# Nanobody mutations against a leucine-rich repeat protein

Target, a leucine-rich repeat protein or one domain of it: MIPTDLYRYSPEQRQALADDPTTSPALLRQLAGDSLTWIKVSVASNPSTPEDVLCDLAHTGDTLLRLMIAENPSTPSDLLDELSLTDDPDILFALLTHPHTSDSLARSLGKRLHHIEQARG

Starting nanobody: QVQLVESGGGLVQAGGSLRLSCAASGRTDSIRVMGWFRQAPGKEREFVAAIVGRVDFGYYADSVKGRFTISRDNAKNTVYLQMNSLKPEDTAVYYCAAATEPGRGRLLSDYDYWGQGTQVTVSS

A model of the two together, with the target as the first chain:
Amino acid sequence: MIPTDLYRYSPEQRQALADDPTTSPALLRQLAGDSLTWIKVSVASNPSTPEDVLCDLAHTGDTLLRLMIAENPSTPSDLLDELSLTDDPDILFALLTHPHTSDSLARSLGKRLHHIEQARG
Amino acid sequence: QVQLVESGGGLVQAGGSLRLSCAASGRTDSIRVMGWFRQAPGKEREFVAAIVGRVDFGYYADSVKGRFTISRDNAKNTVYLQMNSLKPEDTAVYYCAAATEPGRGRLLSDYDYWGQGTQVTVSS
């Protein structure tokens, strides 16, 4: 097992690990707790990030993290359902185009986005 | 991969209509969004319209809203652009494009696959 002493890595090195899809799930879990928000954003975007880590990051309530998770192809369908409880059209569009979005949610999202578009115009 | 073939371009008088088609082949199950872009002489390629085919959600550039309609053939991987009330300013090469990643389809750089283009010329 690789030592998990992340404080010996520079912010740039931690960023590179968070961006790398080959970084181990265990290391991505540690990086998700990083004090630097930008490193957390990279973890949320990483296709190898464990589902429970994505859930934890989404539950922080940070809008950018939630958008990155909605765009992450590995995000499980139940988390996508939870993320859909918003009026943010960027998040809703990411969900609509997501491979794990259920057919019922996709139909609902299509109607909701159409309504939001009509209200803008 | 994905191949896109446009058709339906041509010469039309101002006020007229044209219908463009884009047929997708290859790994079409990966396509999330199909869109249309255009490039007029001396200008940058610009967004026209796109559709999320899963639920037929279409969206448009302001310059074409109300005049152009994007739709999809349910039985085939073909997207249509119905262009009504055409103006000389609509003269351009029209490109079909496809985006395959979640959240992608709102920016030019989001589109992974492109057709060769079809010329639309609107005479005054």

The site combined a largely hydrophobic helical surface of the target (Phe93, Leu96, Thr97, Ala106, Leu113, His114) with a loop running from His98 to Ser102. The target's acidic Glu71, Asp90, Asp103 and Glu117 lay around it. The starting binder covered the helices mainly with CDR2, while CDR1 and CDR3 approached Thr97 and the loop.

All structures and outcomes here were model predictions, not experimental results. Numbering is sequential along each chain and follows no antibody scheme. Each design was made from, and compared with, the incumbent, meaning the best design up to that point.

## 1. R54S and R106K

In the R54S/R106K variant, predicted recognition of the target was far poorer, and the model could not place the binder reliably. The binder's Arg54, in CDR2, had formed a salt bridge with target Asp103 and hydrogen bonds to the backbone of His98, Thr101 and Ser102. Serine has neither the reach nor the charge for that role. In CDR3, lysine kept the charge of Arg106, which had paired with target Asp90, so R54S seemed the likelier cause. The starting design remained the incumbent.

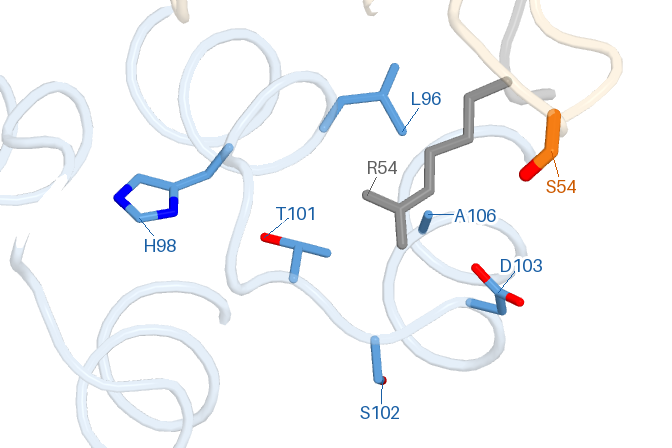
R54S near target His98, Thr101, Ser102 and Asp103, with the old side chain gray, the new one orange and target residues blue. The close-ups each come from a single predicted structure, whose polar contacts are dashed; the text goes by what most predictions agree on, which may be fewer bonds.

## 2. V52I and G103T

With V52I and G103T present, the binder's modelled hold loosened sharply, leaving no dependable structure. Its CDR2 Val52 had rested against target Phe93, Leu96 and Thr97, and the backbone of its CDR3 Gly103 had hydrogen-bonded to Thr97. Threonine restricts a backbone much more than glycine and may have disturbed that close approach. Neither mutation was kept.

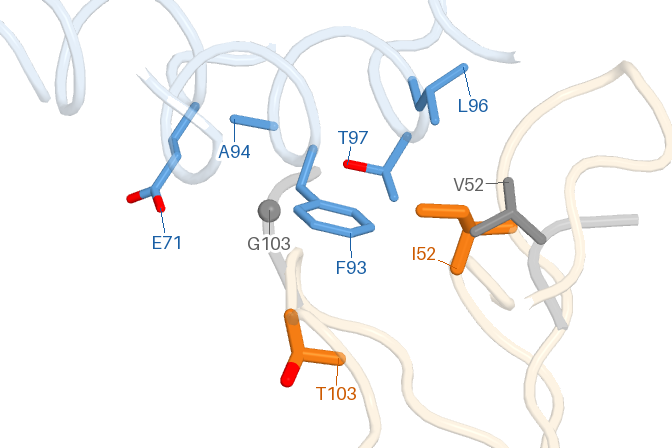
V52I and G103T with target Phe93, Ala94, Leu96 and Thr97.

## 3. Y59M and R104Y

The predicted binding outcome for Y59M with R104Y, set against the incumbent, was a large loss. The binder's Tyr59 in CDR2 had leaned on target Phe93, which Arg104 in CDR3 only grazed. The pair removed an aromatic contact and a positive charge near an acidic part of the target. With the new complex uncertain, these effects could not be separated.

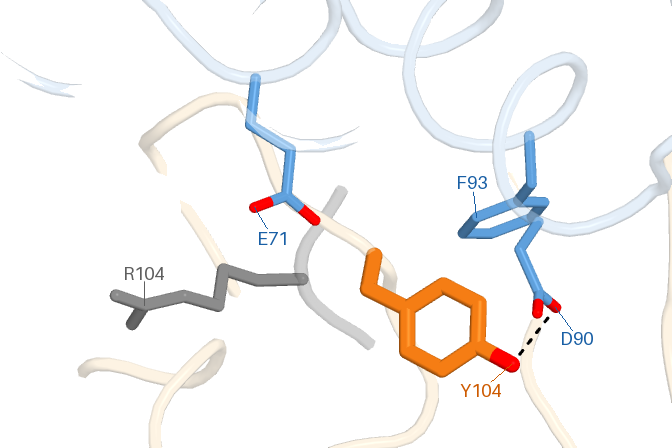
R104Y with target Glu71, Asp90 and Phe93.

## 4. V52I and T100S

V52I with T100S was computed to worsen binding greatly, and gave no settled binding mode. Isoleucine added one carbon to the binder side chain facing target Phe93, Leu96 and Thr97, while CDR3 Thr100 had made no consistent contact. The contacts did not explain so large a drop from such conservative mutations.

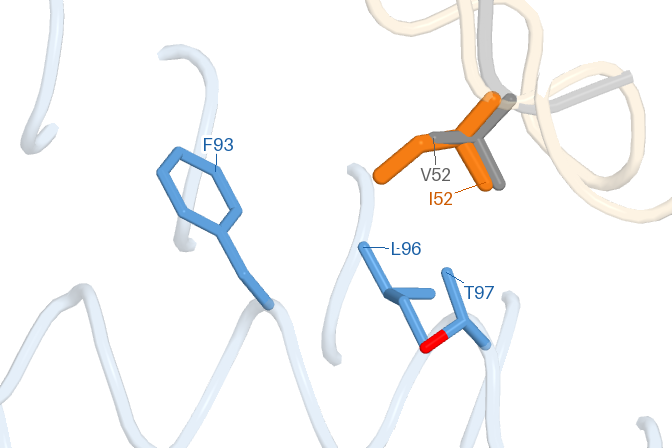
V52I with target Phe93, Leu96 and Thr97.

## 5. R54I and G103S

In the R54I/G103S variant, modelled recognition was much poorer, and the binder's position was unresolved. Isoleucine at binder position 54 might have preserved contact with target Ala106, but it could neither pair with Asp103 nor donate side-chain hydrogen bonds to the loop. Serine also put a side chain where binder Gly103 approached target Thr97. Either could have been costly.

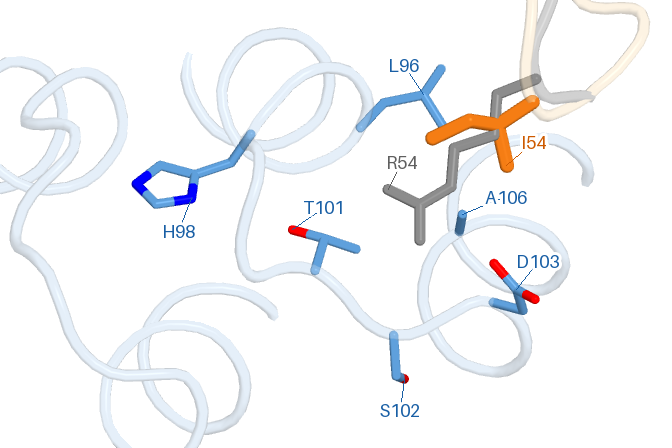
R54I with target His98, Thr101, Ser102, Asp103 and Ala106.

## 6. G103S and R106K

With G103S and R106K in place, the predicted hold weakened greatly, with no trustworthy complex. Binder Arg54 was intact here, so its removal need not have been the whole story in designs 1 and 5. Serine may have displaced the CDR3 backbone from target Thr97, and lysine lacks the flat guanidinium group that Arg106 had offered beside target Asp90 and Phe93.

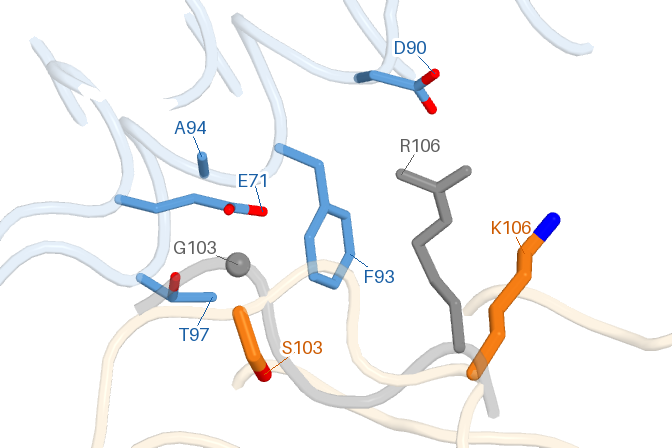
G103S and R106K with target Asp90, Phe93, Ala94 and Thr97.

## 7. G103F and R106I

For G103F with R106I, the computed binding outcome was a heavy loss, and the binder could not be positioned with confidence. Phenylalanine demanded room for a ring where the binder's backbone had met target Thr97. Isoleucine could not continue binder Arg106's salt bridge to target Asp90. Extra hydrophobicity apparently did not compensate.

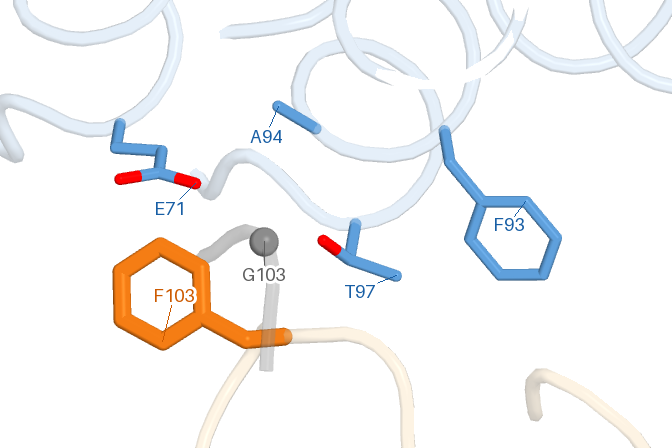
G103F with target Glu71, Phe93, Ala94 and Thr97.

## 8. G103Y and R106E

G103Y with R106E was predicted to make binding far worse and yielded no reliable structure. Tyrosine raised the same question of space at binder position 103. Glutamate reversed the charge that had faced target Asp90, plausibly turning attraction into repulsion. The starting design stayed in place.

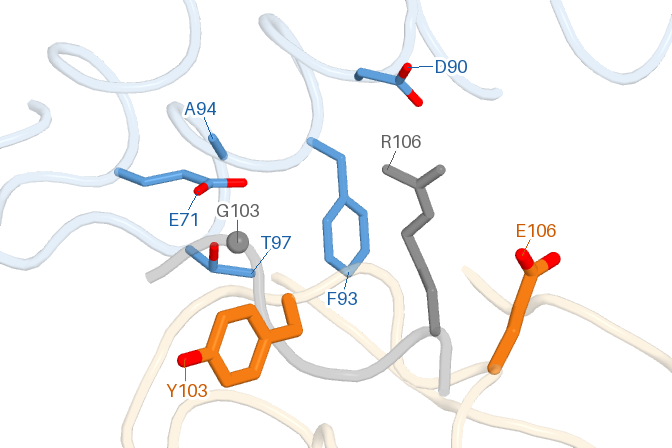
G103Y and R106E, laid onto the earlier design's pose, with target Asp90, Phe93 and Thr97.

## 9. Y59L and E101Q

In the Y59L/E101Q variant, predicted recognition was better. Binder Leu59 kept tyrosine's contact with target Phe93, and CDR3 Gln101 brushed target Pro73, where glutamate had made no steady contact. Binder Val33 and Phe57 now also met Phe93, and Val33 reached Thr97.

The binder's Arg106 lost its contacts with target Asp90 and Phe93, and its Arg54 lost the bond to target His98, so these were evidently dispensable here. A smaller side chain may have let the binder settle around Phe93, and removing a negative charge may have suited the acidic surface. Both mutations entered the new incumbent.

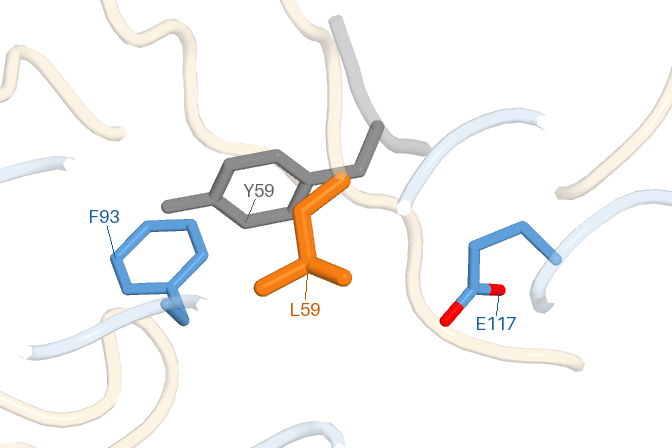
Y59L with target Phe93 and Glu117.

## 10. L59M and G103A

With L59M and G103A present, the modelled hold loosened greatly, although the complex could still be examined. Binder Met59 still lay against target Phe93. In the incumbent, binder Gly103 had hydrogen-bonded to both target Thr97 and the backbone of Ala94, and alanine retained only the Thr97 bond. Binder Arg104 gained a backbone hydrogen bond to target Glu71, but binder Asp110 also came near that like charge.

Even a methyl group therefore seemed enough to shift CDR3, though methionine may have contributed to the loss. Design 9 remained the incumbent.

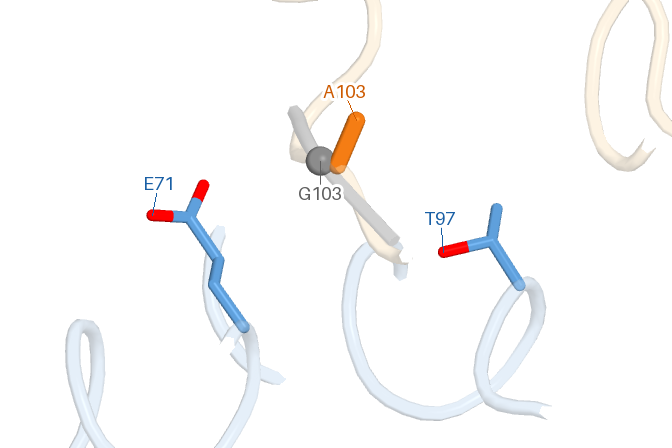
G103A with target Glu71 and Thr97.

## 11. G103K and G105A

The expected binding outcome for G103K with G105A was a large loss, with no clear placement of the binder. Its Gly103 had held the backbone against target Ala94 and Thr97, while Gly105 only skimmed Phe93. Replacing both glycines probably constrained CDR3, and any attraction between lysine and the acidic target was not enough.

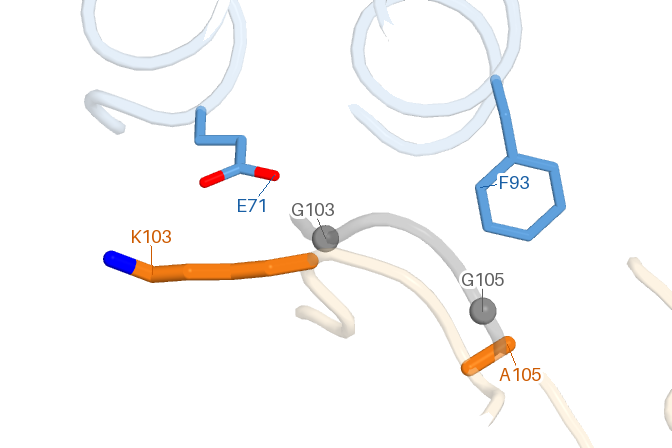
G103K and G105A with target Glu71 and Phe93.

## 12. V52I and P102N

V52I with P102N was modelled to worsen binding severely, leaving the complex ill-defined. Binder Val52 had touched target Phe93 and Leu96, and the ring of CDR3 Pro102 had nestled among target Glu71, Pro73, His98 and Pro99. Asparagine is more polar and flexible, so it may have given up both that fit and the loop's shape. The part played by V52I was unclear.

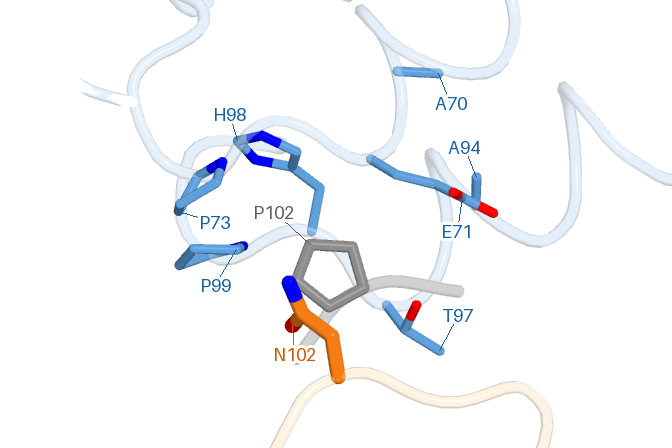
P102N with target Glu71, Pro73, His98 and Pro99.

## 13. V33F and R104E

In the V33F/R104E variant, computed recognition was far poorer, and no convincing structure emerged. In the incumbent, binder Arg104 had formed a salt bridge with target Glu71 and lain along Leu67 and Asp90, so glutamate was likely to be repelled. In CDR1, phenylalanine may have crowded the space that Val33 filled against target Phe93 and Thr97.

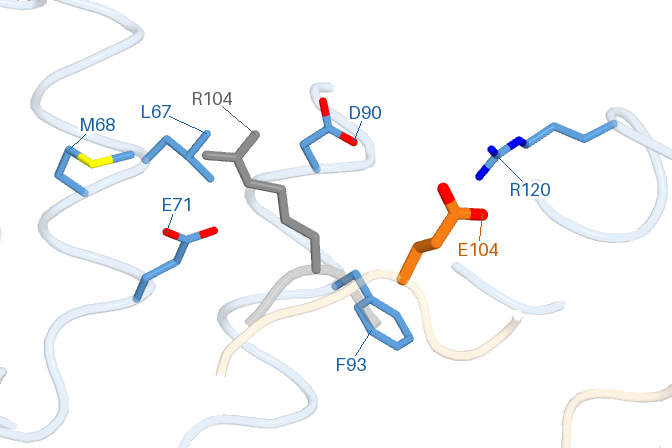
R104E with target Leu67, Glu71, Asp90 and Phe93.

## 14. P102K and G105R

With P102K and G105R present, the predicted hold slackened greatly, and the binding mode was uncertain. Binder Pro102 had fitted between target Pro73 and the His98 loop, and Gly105 had lightly touched target Phe93. Long, positive side chains might suit an acidic target, but here they replaced two residues likely to shape the CDR3 turn.

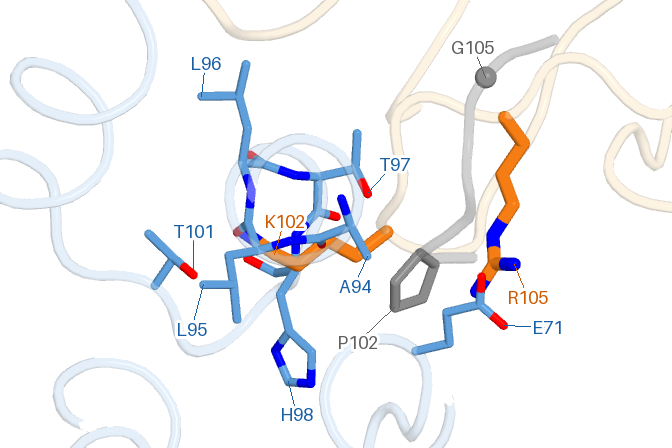
P102K and G105R, laid onto the earlier design's pose, with target Glu71, Ala94, Thr97 and His98.

## 15. V55S and G105A

For V55S with G105A, the modelled binding outcome was a steep loss, without a dependable complex. The binder's CDR2 Val55 had covered target Leu96 and Ala106, a nonpolar patch that small, polar serine would cover poorly. Alanine at binder position 105 may also have hindered CDR3 near target Phe93. Design 9 was retained.

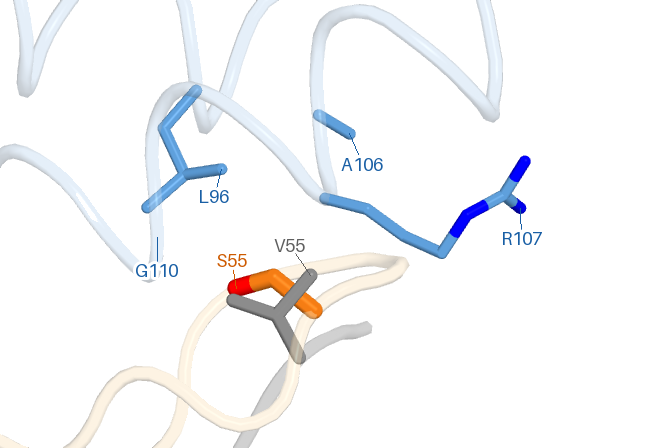
V55S with target Leu96, Ala106, Arg107 and Gly110.

## 16. V33A and A99L

V33A with A99L was predicted to improve binding. Binder Ala33 only grazed target Phe93 and Thr97, which valine had contacted fully. Meanwhile CDR3 Leu99 reached Thr97, where alanine had made no consistent contact. The pair may have worked as a trade of bulk, with CDR1 yielding room and CDR3 filling it. The gain came despite binder Asp110 approaching target Glu71, and this design became the incumbent.

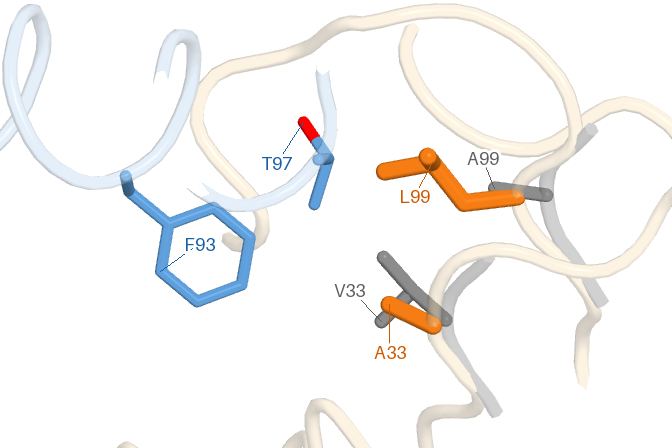
V33A and A99L with target Phe93 and Thr97.

## 17. V52I and F57L

In the V52I/F57L variant, predicted recognition was better. Binder Ile52 kept valine's contacts with target Phe93 and Leu96. Its CDR2 neighbor Leu57 stayed on target Leu113 and His114 but gave up phenylalanine's contacts with Phe93, Leu96 and Glu117. Elsewhere, binder Ala33 closed onto target Phe93, Leu59 reached Leu113 and Pro102 reached Thr97.

V52I had been part of three large predicted losses, so its effect seemed to depend on its partners and background. Shrinking position 57 may have made room for it. Both mutations passed into the new incumbent.

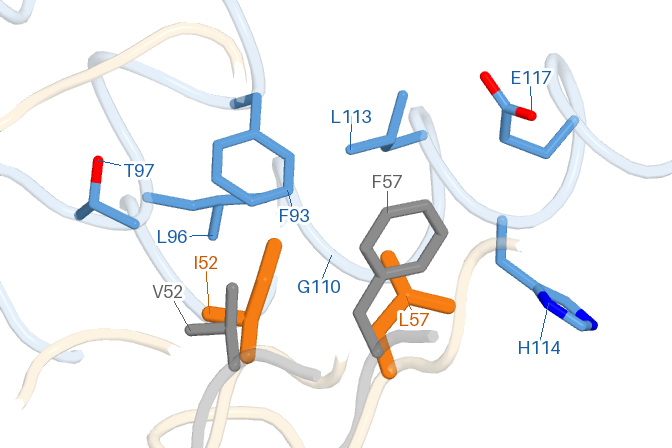
F57L and V52I with target Phe93, Leu96, Leu113 and His114.

## 18. R32K and D110G

With R32K and D110G in place, the computed hold loosened drastically, and the binder's position was unreliable. Its CDR1 Arg32 had lain against target Thr97 and Pro99, a fit that lysine might not reproduce. D110G removed a like charge near target Glu71, but glycine may also have destabilized CDR3. Neither mutation was kept.

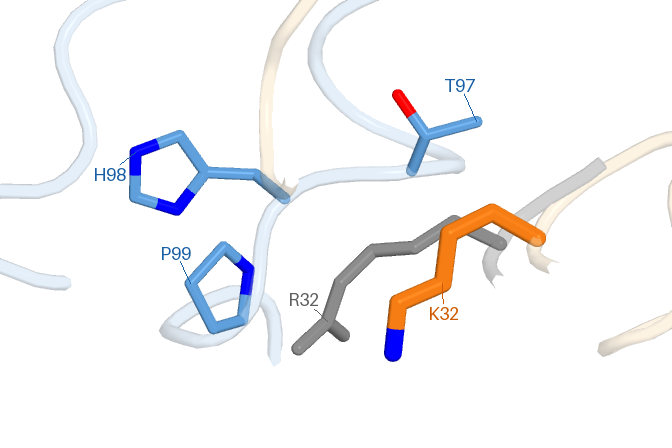
R32K with target Thr97, His98 and Pro99.

## The final design and its interface

Design 17 was the best overall, carrying V33A, V52I, F57L, Y59L, A99L and E101Q. Its predicted binding was far better than that of the starting design, and its interface was modelled with confidence.

Final nanobody: QVQLVESGGGLVQAGGSLRLSCAASGRTDSIRAMGWFRQAPGKEREFVAAIIGRVDLGLYADSVKGRFTISRDNAKNTVYLQMNSLKPEDTAVYYCAALTQPGRGRLLSDYDYWGQGTQVTVSS

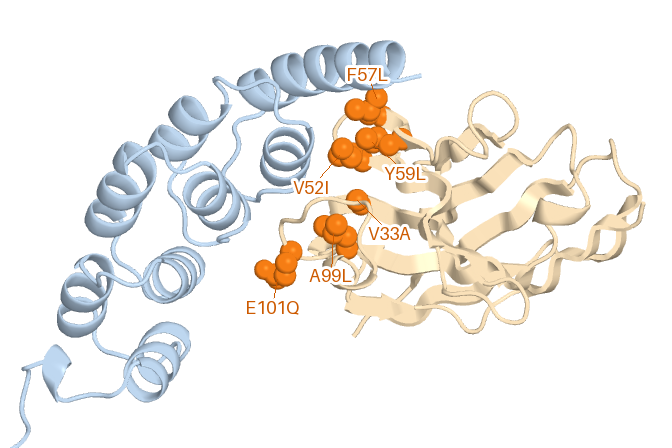
The final complex, with the target pale blue, the binder pale orange and side chains that differ from the start as orange spheres.

Because mutations came in pairs, preferences at single positions remained inferences. Across the target's Phe93, Leu96, Thr97 and Leu113, the predictions favored closely fitted aliphatic side chains: binder Ala33, Ile52, Val55, Leu57, Leu59 and Leu99. Both aromatics at positions 57 and 59 gave way to leucine in improved designs, suggesting that fit mattered more than size.

At the target loop, the predictions favored keeping binder Arg54 for Asp103 and the neighboring backbone, and Arg32 against Thr97 and Pro99. In CDR3 they favored Pro102 for its fit beside target Pro73, and Gly103 for backbone hydrogen bonds to Ala94 and Thr97. Every design that replaced Gly103 or Gly105 was predicted to be far worse.

The acidic rim appeared to suit arginine. In the final model, binder Arg104 paired with target Glu71 and Arg106 with Glu117, whose backbone also accepted a hydrogen bond from framework Lys65. Overall, the predictions favored avoiding new negative charge at 104 or 106, a polar side chain at 55, and any replacement of the proline and glycines that shaped CDR3.